Editing a minibinder against recombination endonuclease VII

The starting design was a 94-residue minibinder modelled against recombination endonuclease VII from Streptomyces. Every structure and outcome described here was computed, so the effects are plausible predictions that have not been measured.

Target sequence: MSALEMLAMPKTHTLTKRQMEGTVCVWCKENLDDTCLRLGPRIRVADGGIQRWLPRACRPCTGKEAARVYRIHIRACARCSHRDYCPDSRALHKLALEYR

Starting binder: LNVSEEQFRRLRAIVYLYMNAEFSEEPGLRDAVIRHLVRAVRRELGLPDTPELPEFLFRAFRREIRRREPLGGETAHPGAEEVLRAVLRAIAAQ

This is the structural model for those sequences.
């Protein structure tokens, strides 16, 4: 599991079809080029069962979201809150630093 | 119960995916997600197809997930590894 799979998605009812299909950035809605990132599968559960979708994002949005999730993770994780940073926190932090 | 490092990483990704599923307000959809999670975990572990095991796993996952309510709903659930470890411990104690 990569750090990209740990990133939170906006609620799907707020997303356009293009955001859900990964043709534009899931966060900023800008057109994507060949530097975009595949964030891994996500699941939406609604009437009629389970729907799998494959979000994509631009690098700057990915970096921003990784930094946000990192800050939340280190407060919530038992290890990280005692400064024993876990592999997930290290991966999130690396992802945040890598993309701006 | 003998879980390799590779199996543990795959199981963790599976648990993470299902715990972060977006739910509707409809009653019972949470339980349906947990039943899907149970099926995926059984497949990964190669556990016997006994009638009692799916219900045991369902109750164990449901209990451990409820204990660790989502943290405000704004991020991926940080407790997926803890849930997985607790359920694996429960299986081993069986």

In the binder's first helix, R12 formed a salt bridge with target D88, Y16 rested on target M1 and M6, and L17 and Y18 met the target strand around I43. The following loop ran alongside that strand, with binder E22 and S24 hydrogen-bonded to it backbone to backbone. Binder L29 and V33 covered target V45, and H36 lay against target I50. Farther along the binder, E74 and T75 touched target I72, and P78 touched target A76. Each candidate was compared with the reference, meaning the best design up to that point.

1. In this binder, R9E and L17R together boosted predicted binding. Both edits lay in the first helix. R9 had lacked a stable partner, whereas glutamate hydrogen-bonded to the backbone of target M1. At position 17, arginine kept leucine's contact with target I43 and traded target R42 for P41, its long stem serving as a packing surface. Binder E74 left target I72. The credit could not be divided between the edits, and both went into the new reference.

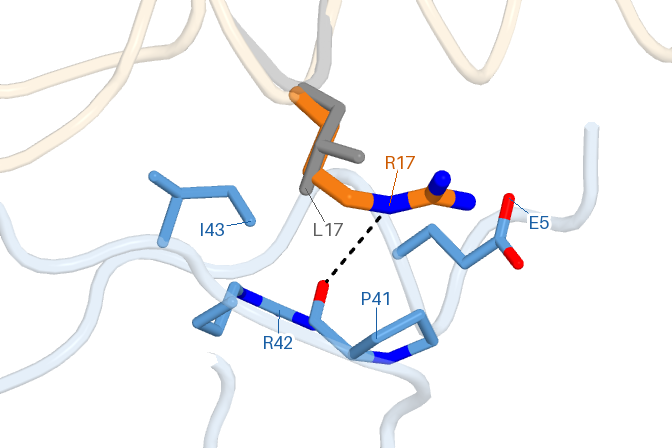
The binder's L17R edit near target E5, P41, R42 and I43, with the old side chain in gray, the new one in orange and target residues in blue. Only one of the repeated predictions is pictured each time, with dashes for its possible hydrogen bonds; some don't hold up in repeat predictions, and the text doesn't count them.

2. Under A13S, predicted binding to the target was worse. Alanine and serine both sat against target M1 from the first helix, so the contact itself survived. A polar hydroxyl was probably a poorer neighbour for the greasy methionine side chain, and alanine stayed.

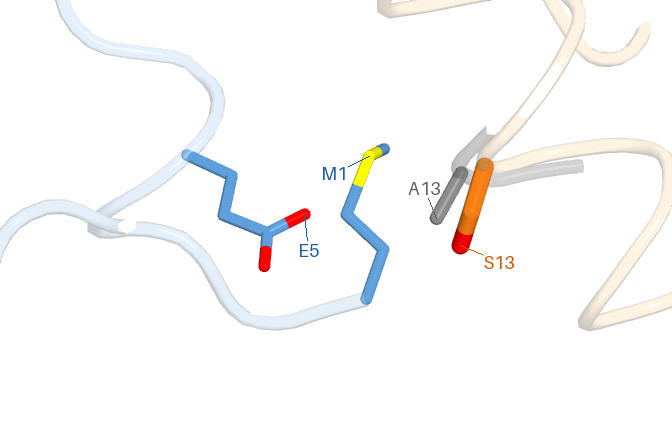
The binder's A13S edit beside target M1 and E5.

3. Candidate E74D showed essentially no change in computed affinity. Neither glutamate nor the shorter aspartate held a lasting contact with the target from this loop position. With the charge preserved and no interaction to lose, there was little to separate them, and the reference kept E74.

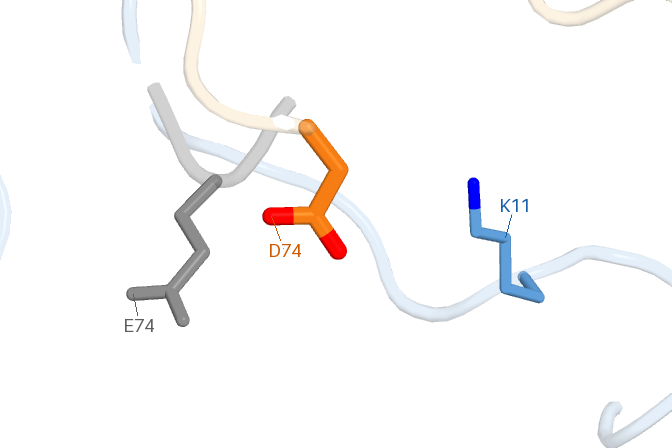
The E74D edit near target K11, with the old binder laid onto the new pose.

4. The H36L candidate was predicted to bind less strongly than the reference. Leucine took histidine's place in the second helix and still lay against target I50, while salt bridges appeared from binder R17 to target E5 and from binder E74 to target R75. These apparently favorable contacts did not explain the loss. H36 was retained.

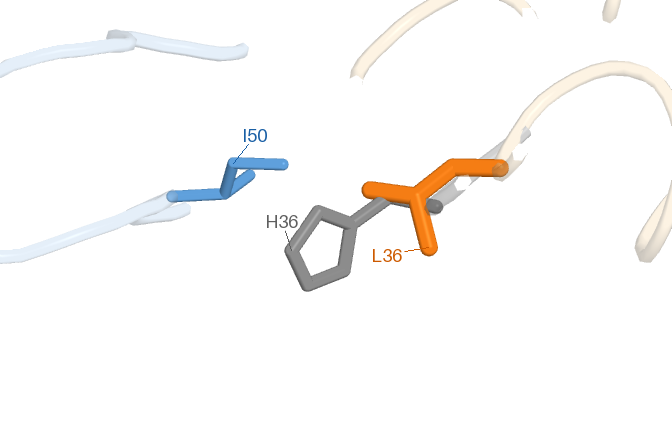
The binder's H36L edit next to target I50.

5. Carrying E9K, the binder was expected to bind worse than the reference. Glutamate had hydrogen-bonded to the backbone of target M1, but lysine found no regular partner. Lysine reverses the charge and cannot accept a hydrogen bond as a carboxylate does, either of which may have mattered. The edit was dropped.

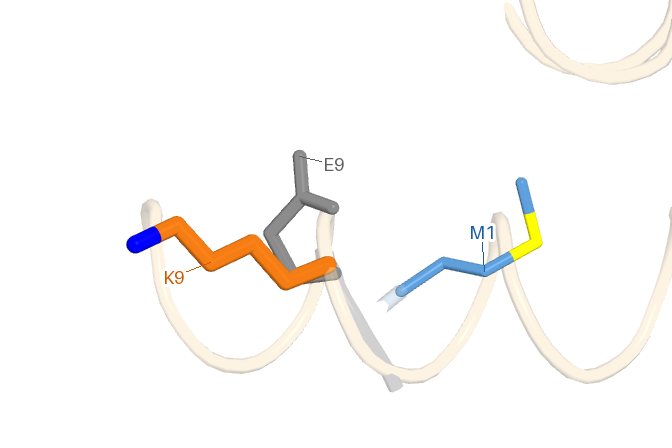
The binder's E9K edit beside target M1.

6. Grafting I34L onto the reference loosened its modelled grip on the target. Neither side chain engaged the target from this second-helix position, yet the binder shifted. Its V33 and H36 left target V45 and I50, and its R17 left target P41. New loop contacts, including a salt bridge from binder E22 to target R44, evidently did not compensate. The different branching may have disturbed the binder's own packing, and isoleucine stayed.

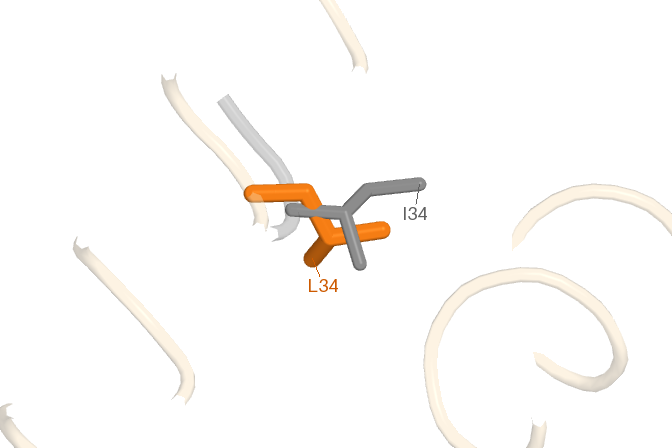
The I34L edit, with the old binder laid onto the new pose and no target residue close enough to draw.

7. In this binder, P78V raised predicted binding. Proline, in the fourth helix, no longer had a persistent target contact in the reference. Valine settled against target H73 and C77, plausibly supplying useful nonpolar packing. Elsewhere, binder Y16 gained packing and a hydrogen bond to the backbone of target E5, and binder R17 formed a salt bridge with the same residue. This candidate became the reference.

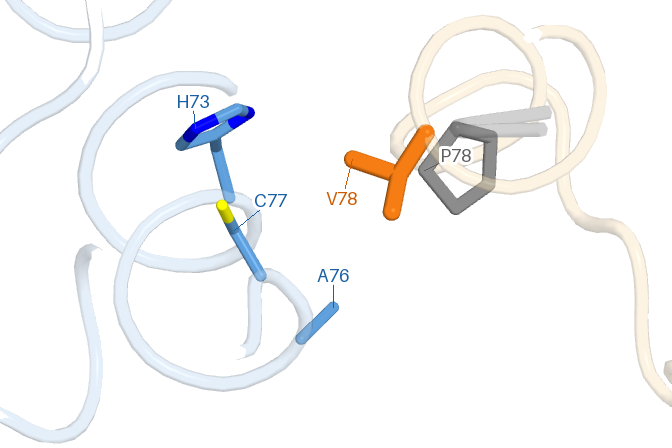
The binder's P78V edit with target H73, A76 and C77.

8. Under E22V, computed binding was about the same. Glutamate had packed against target K11 and T12, hydrogen-bonded to T12, and paired its backbone with target I43 and V45. Valine lost all of this, but the loop rearranged so that binder F23 bonded to target K11, while binder S24 and E25 engaged target T12. These replacements may have offset the loss. The reference was unchanged.

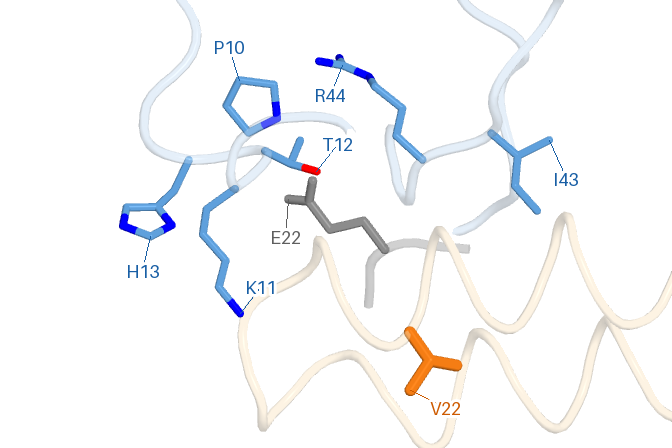
The binder's E22V edit among target K11, T12, I43 and R44.

9. Candidate A21V brought no real change in predicted affinity. Like alanine, valine rested on target I43 from the loop. Neighbouring binder E22 lost its backbone pairing with the target strand, while binder H77 gained contact with target H73. The extra bulk apparently offered no net benefit and was not carried forward.

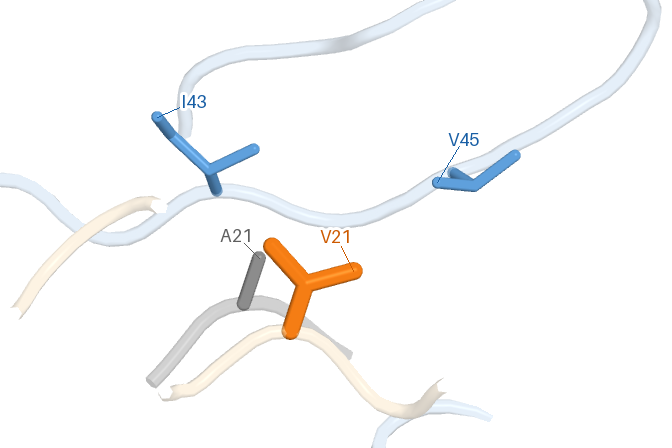
The binder's A21V edit beside target I43 and V45.

10. The E9V candidate was predicted to bind far less strongly than the reference. By now glutamate only grazed target M1, as did valine. More distant contacts disappeared, between binder E26, E74 and H77 and target D47, A8 and D88, respectively. Valine removes the negative charge and is poorly suited to helices, which may have contributed, but the local contacts did not explain so large a loss. E9 stayed.

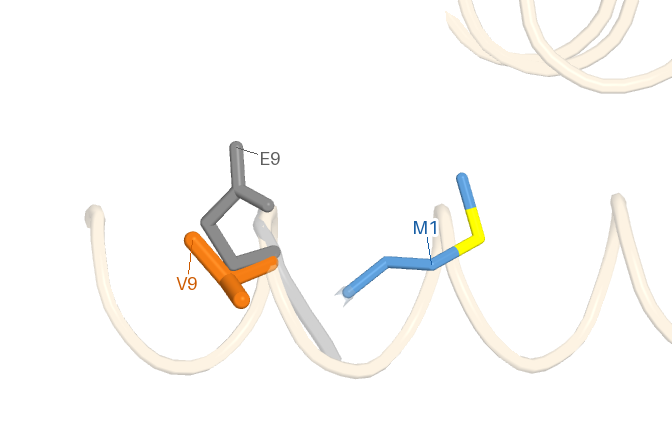
The binder's E9V edit next to target M1.

11. Carrying S24F, the binder bound worse than the reference in the model. Serine had paired its backbone with target V45 and touched target A46. Phenylalanine held neither contact, and binder E22 lost its strand pairing too. The large ring was probably hard to accommodate where the loop ran close to the target, and it was not kept.

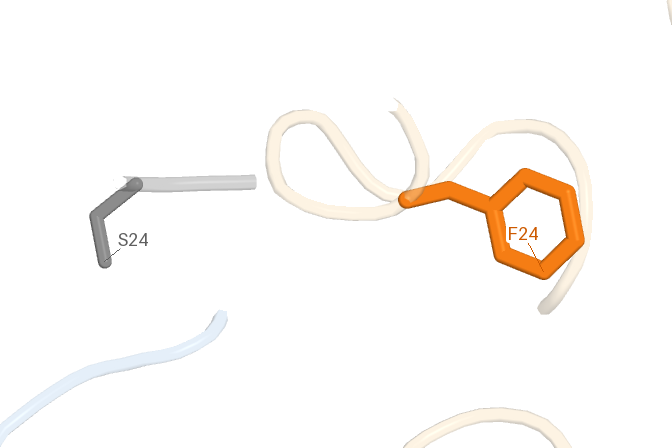
The S24F edit, with the old binder laid onto the new pose and no target residue near enough to show.

12. Introducing E9S into the reference weakened its predicted hold on the target. Serine, like glutamate, merely brushed target M1, and binder E74 and H77 again lost target A8 and D88. With lysine, valine and serine all falling short, a preference for negative charge here was a reasonable inference. Glutamate remained.

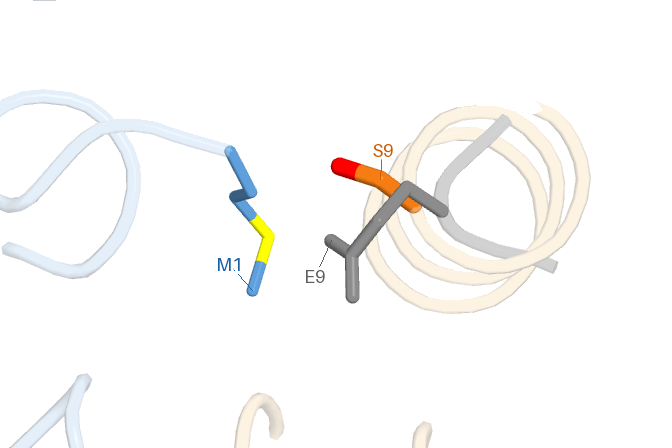
The binder's E9S edit beside target M1.

13. In this binder, F23Y reduced predicted binding. Both rings lay on target V45 from the loop, but with tyrosine, binder E26, E74 and H77 lost their packing against target D47, A8 and D88. The added hydroxyl may have nudged the binder's seating, although its own contact gave no clear reason. Phenylalanine was kept.

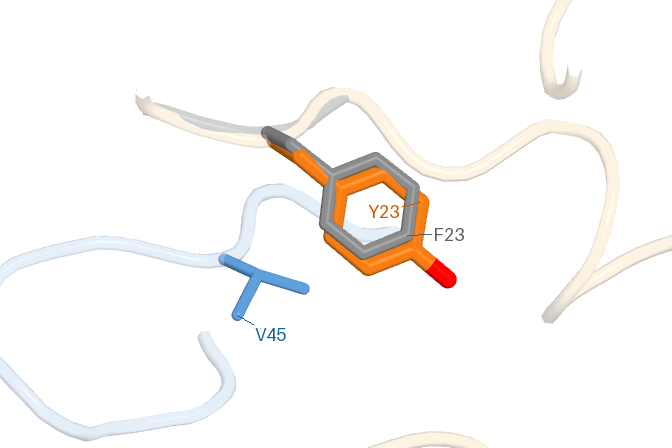
The binder's F23Y edit next to target V45.

14. Under E26N, modelled binding to the target was worse. This loop glutamate had sat close to target D47, so a neutral side chain might have been expected to relieve repulsion. However, it had also packed against that residue, and asparagine made no lasting contact. Binder R17 lost its salt bridge to target E5 as well. Those losses perhaps outweighed any relief, and E26 stayed.

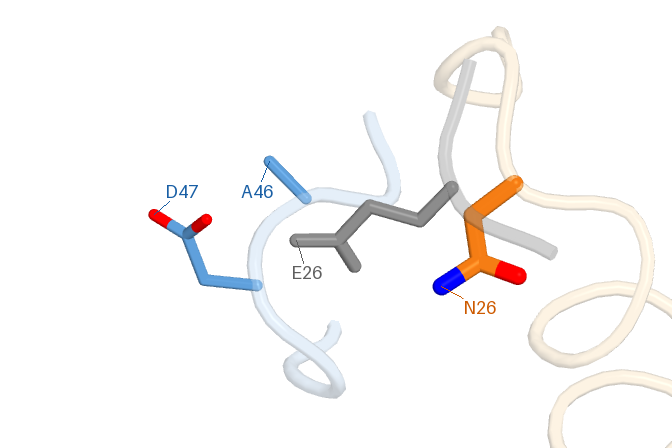
The binder's E26N edit near target A46 and D47.

15. Candidate E22D gave a gain in computed affinity. Aspartate preserved glutamate's contacts with target K11 and T12 and its backbone pairing with target I43 and V45. Nearby, binder E25 gained packing on target H13 and a salt bridge to target R44, while binder E26 moved away from the like charge of target D47 and onto V45. The shorter acid seemed to seat the loop better, despite lost bonds from binder R17 to target E5 and binder S24 to target V45. It became the reference.

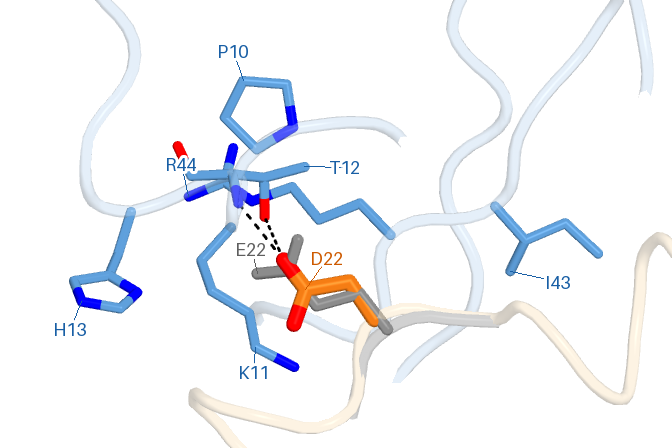
The binder's E22D edit among target K11, T12, H13, I43 and R44.

16. The D22M candidate was expected to bind less strongly than the reference. Methionine gave up aspartate's whole network with target K11, T12, I43 and V45. Binder S24 picked up a backbone bond to target T12, but the first helix also exchanged contacts, losing some with target M1 and P41. As with valine earlier, a nonpolar residue did not hold this site, and here the rearrangement apparently fell short of what aspartate offered. D22 was retained.

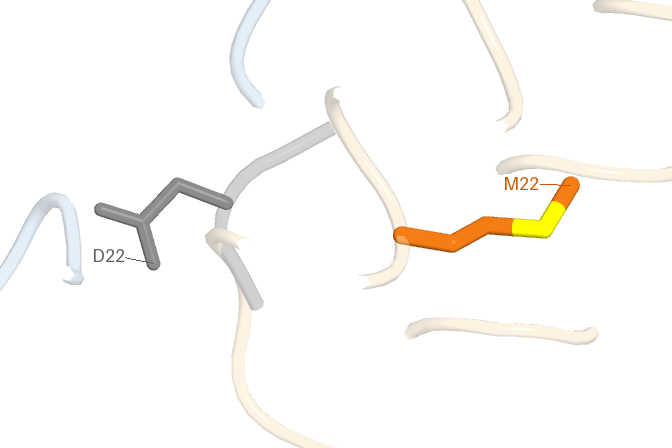
The D22M edit, with the old binder laid onto the new pose and no target residue within drawing range.

17. Carrying S24Y, the binder was predicted to bind worse than the reference. Serine had been hydrogen-bonded to target H13. Tyrosine instead packed against target H13 and A46 and restored the backbone bond to target V45, while binder E25 lost target H13 and binder V33 lost target V45. Together with S24F, this suggested that a bulky ring here came at its neighbours' expense. Serine stayed.

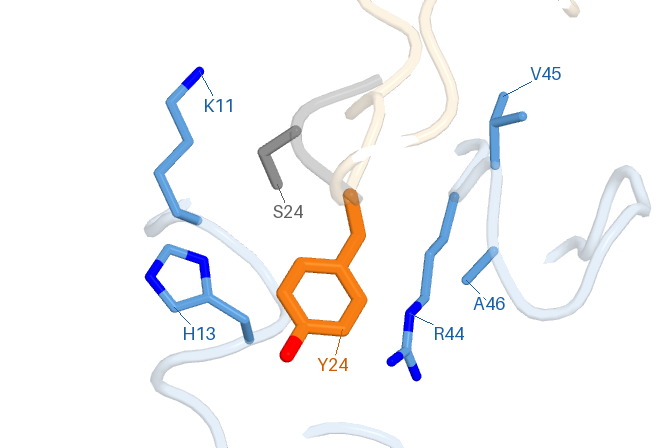
The binder's S24Y edit with target H13, R44, V45 and A46.

18. Grafting Y16V onto the reference improved its modelled grip on the target. Tyrosine had reached from the first helix to target M1 and E5, hydrogen-bonding to the E5 backbone, whereas valine kept only the M1 contact. Binder V33 left target V45, but binder E74 gained target A8 and V69, and binder H77 gained target D88. The smaller side chain may have let that second patch settle closer. The edit was kept.

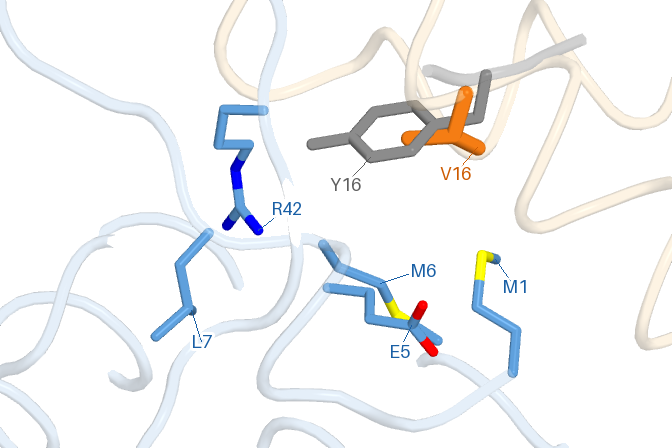
The binder's Y16V edit near target M1, E5, M6, L7 and R42.

The best design overall carried R9E, Y16V, L17R, E22D and P78V. Its predicted binding was far better than that of the starting design, and its interface was modelled with confidence.

Final binder: LNVSEEQFERLRAIVVRYMNADFSEEPGLRDAVIRHLVRAVRRELGLPDTPELPEFLFRAFRREIRRREPLGGETAHVGAEEVLRAVLRAIAAQ

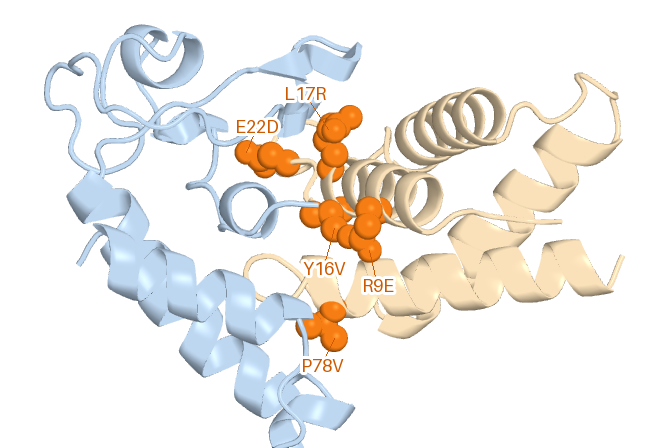
The whole final complex, with the target in pale blue, the binder in pale orange and side chains that differ from the start as orange spheres.

Against this target, the predictions favored a loop laid along the strand containing target I43 and V45. Aspartate did best at binder position 22, pairing with that strand and hydrogen-bonding to target T12. Around it, the preferred binder had phenylalanine at 23, a small serine at 24 and glutamate at 26, with E25 bridging to target R44. Behind the loop, histidine at 36 lay on target I50, and isoleucine at 34 seemed to support the pose indirectly.

Around target M1, the predictions favored an acid at binder position 9 and compact nonpolar residues at 13 and 16. On the same helix, R12 paired with target D88 and R17 lay on target P41 and I43, though neither was tested alone. Valine was preferred to proline at binder position 78, beside the patch where E74 and H77 met the target helix spanning R68 to A76.

The predictions argued against removing the acid at binder positions 9 or 26, adding a hydroxyl at 13 or 23, and placing methionine at 22, an aromatic ring at 24 or leucine at 34 or 36. More broadly, they appeared to favor side chains that let the rest of the interface settle, even when a larger residue made more contact of its own.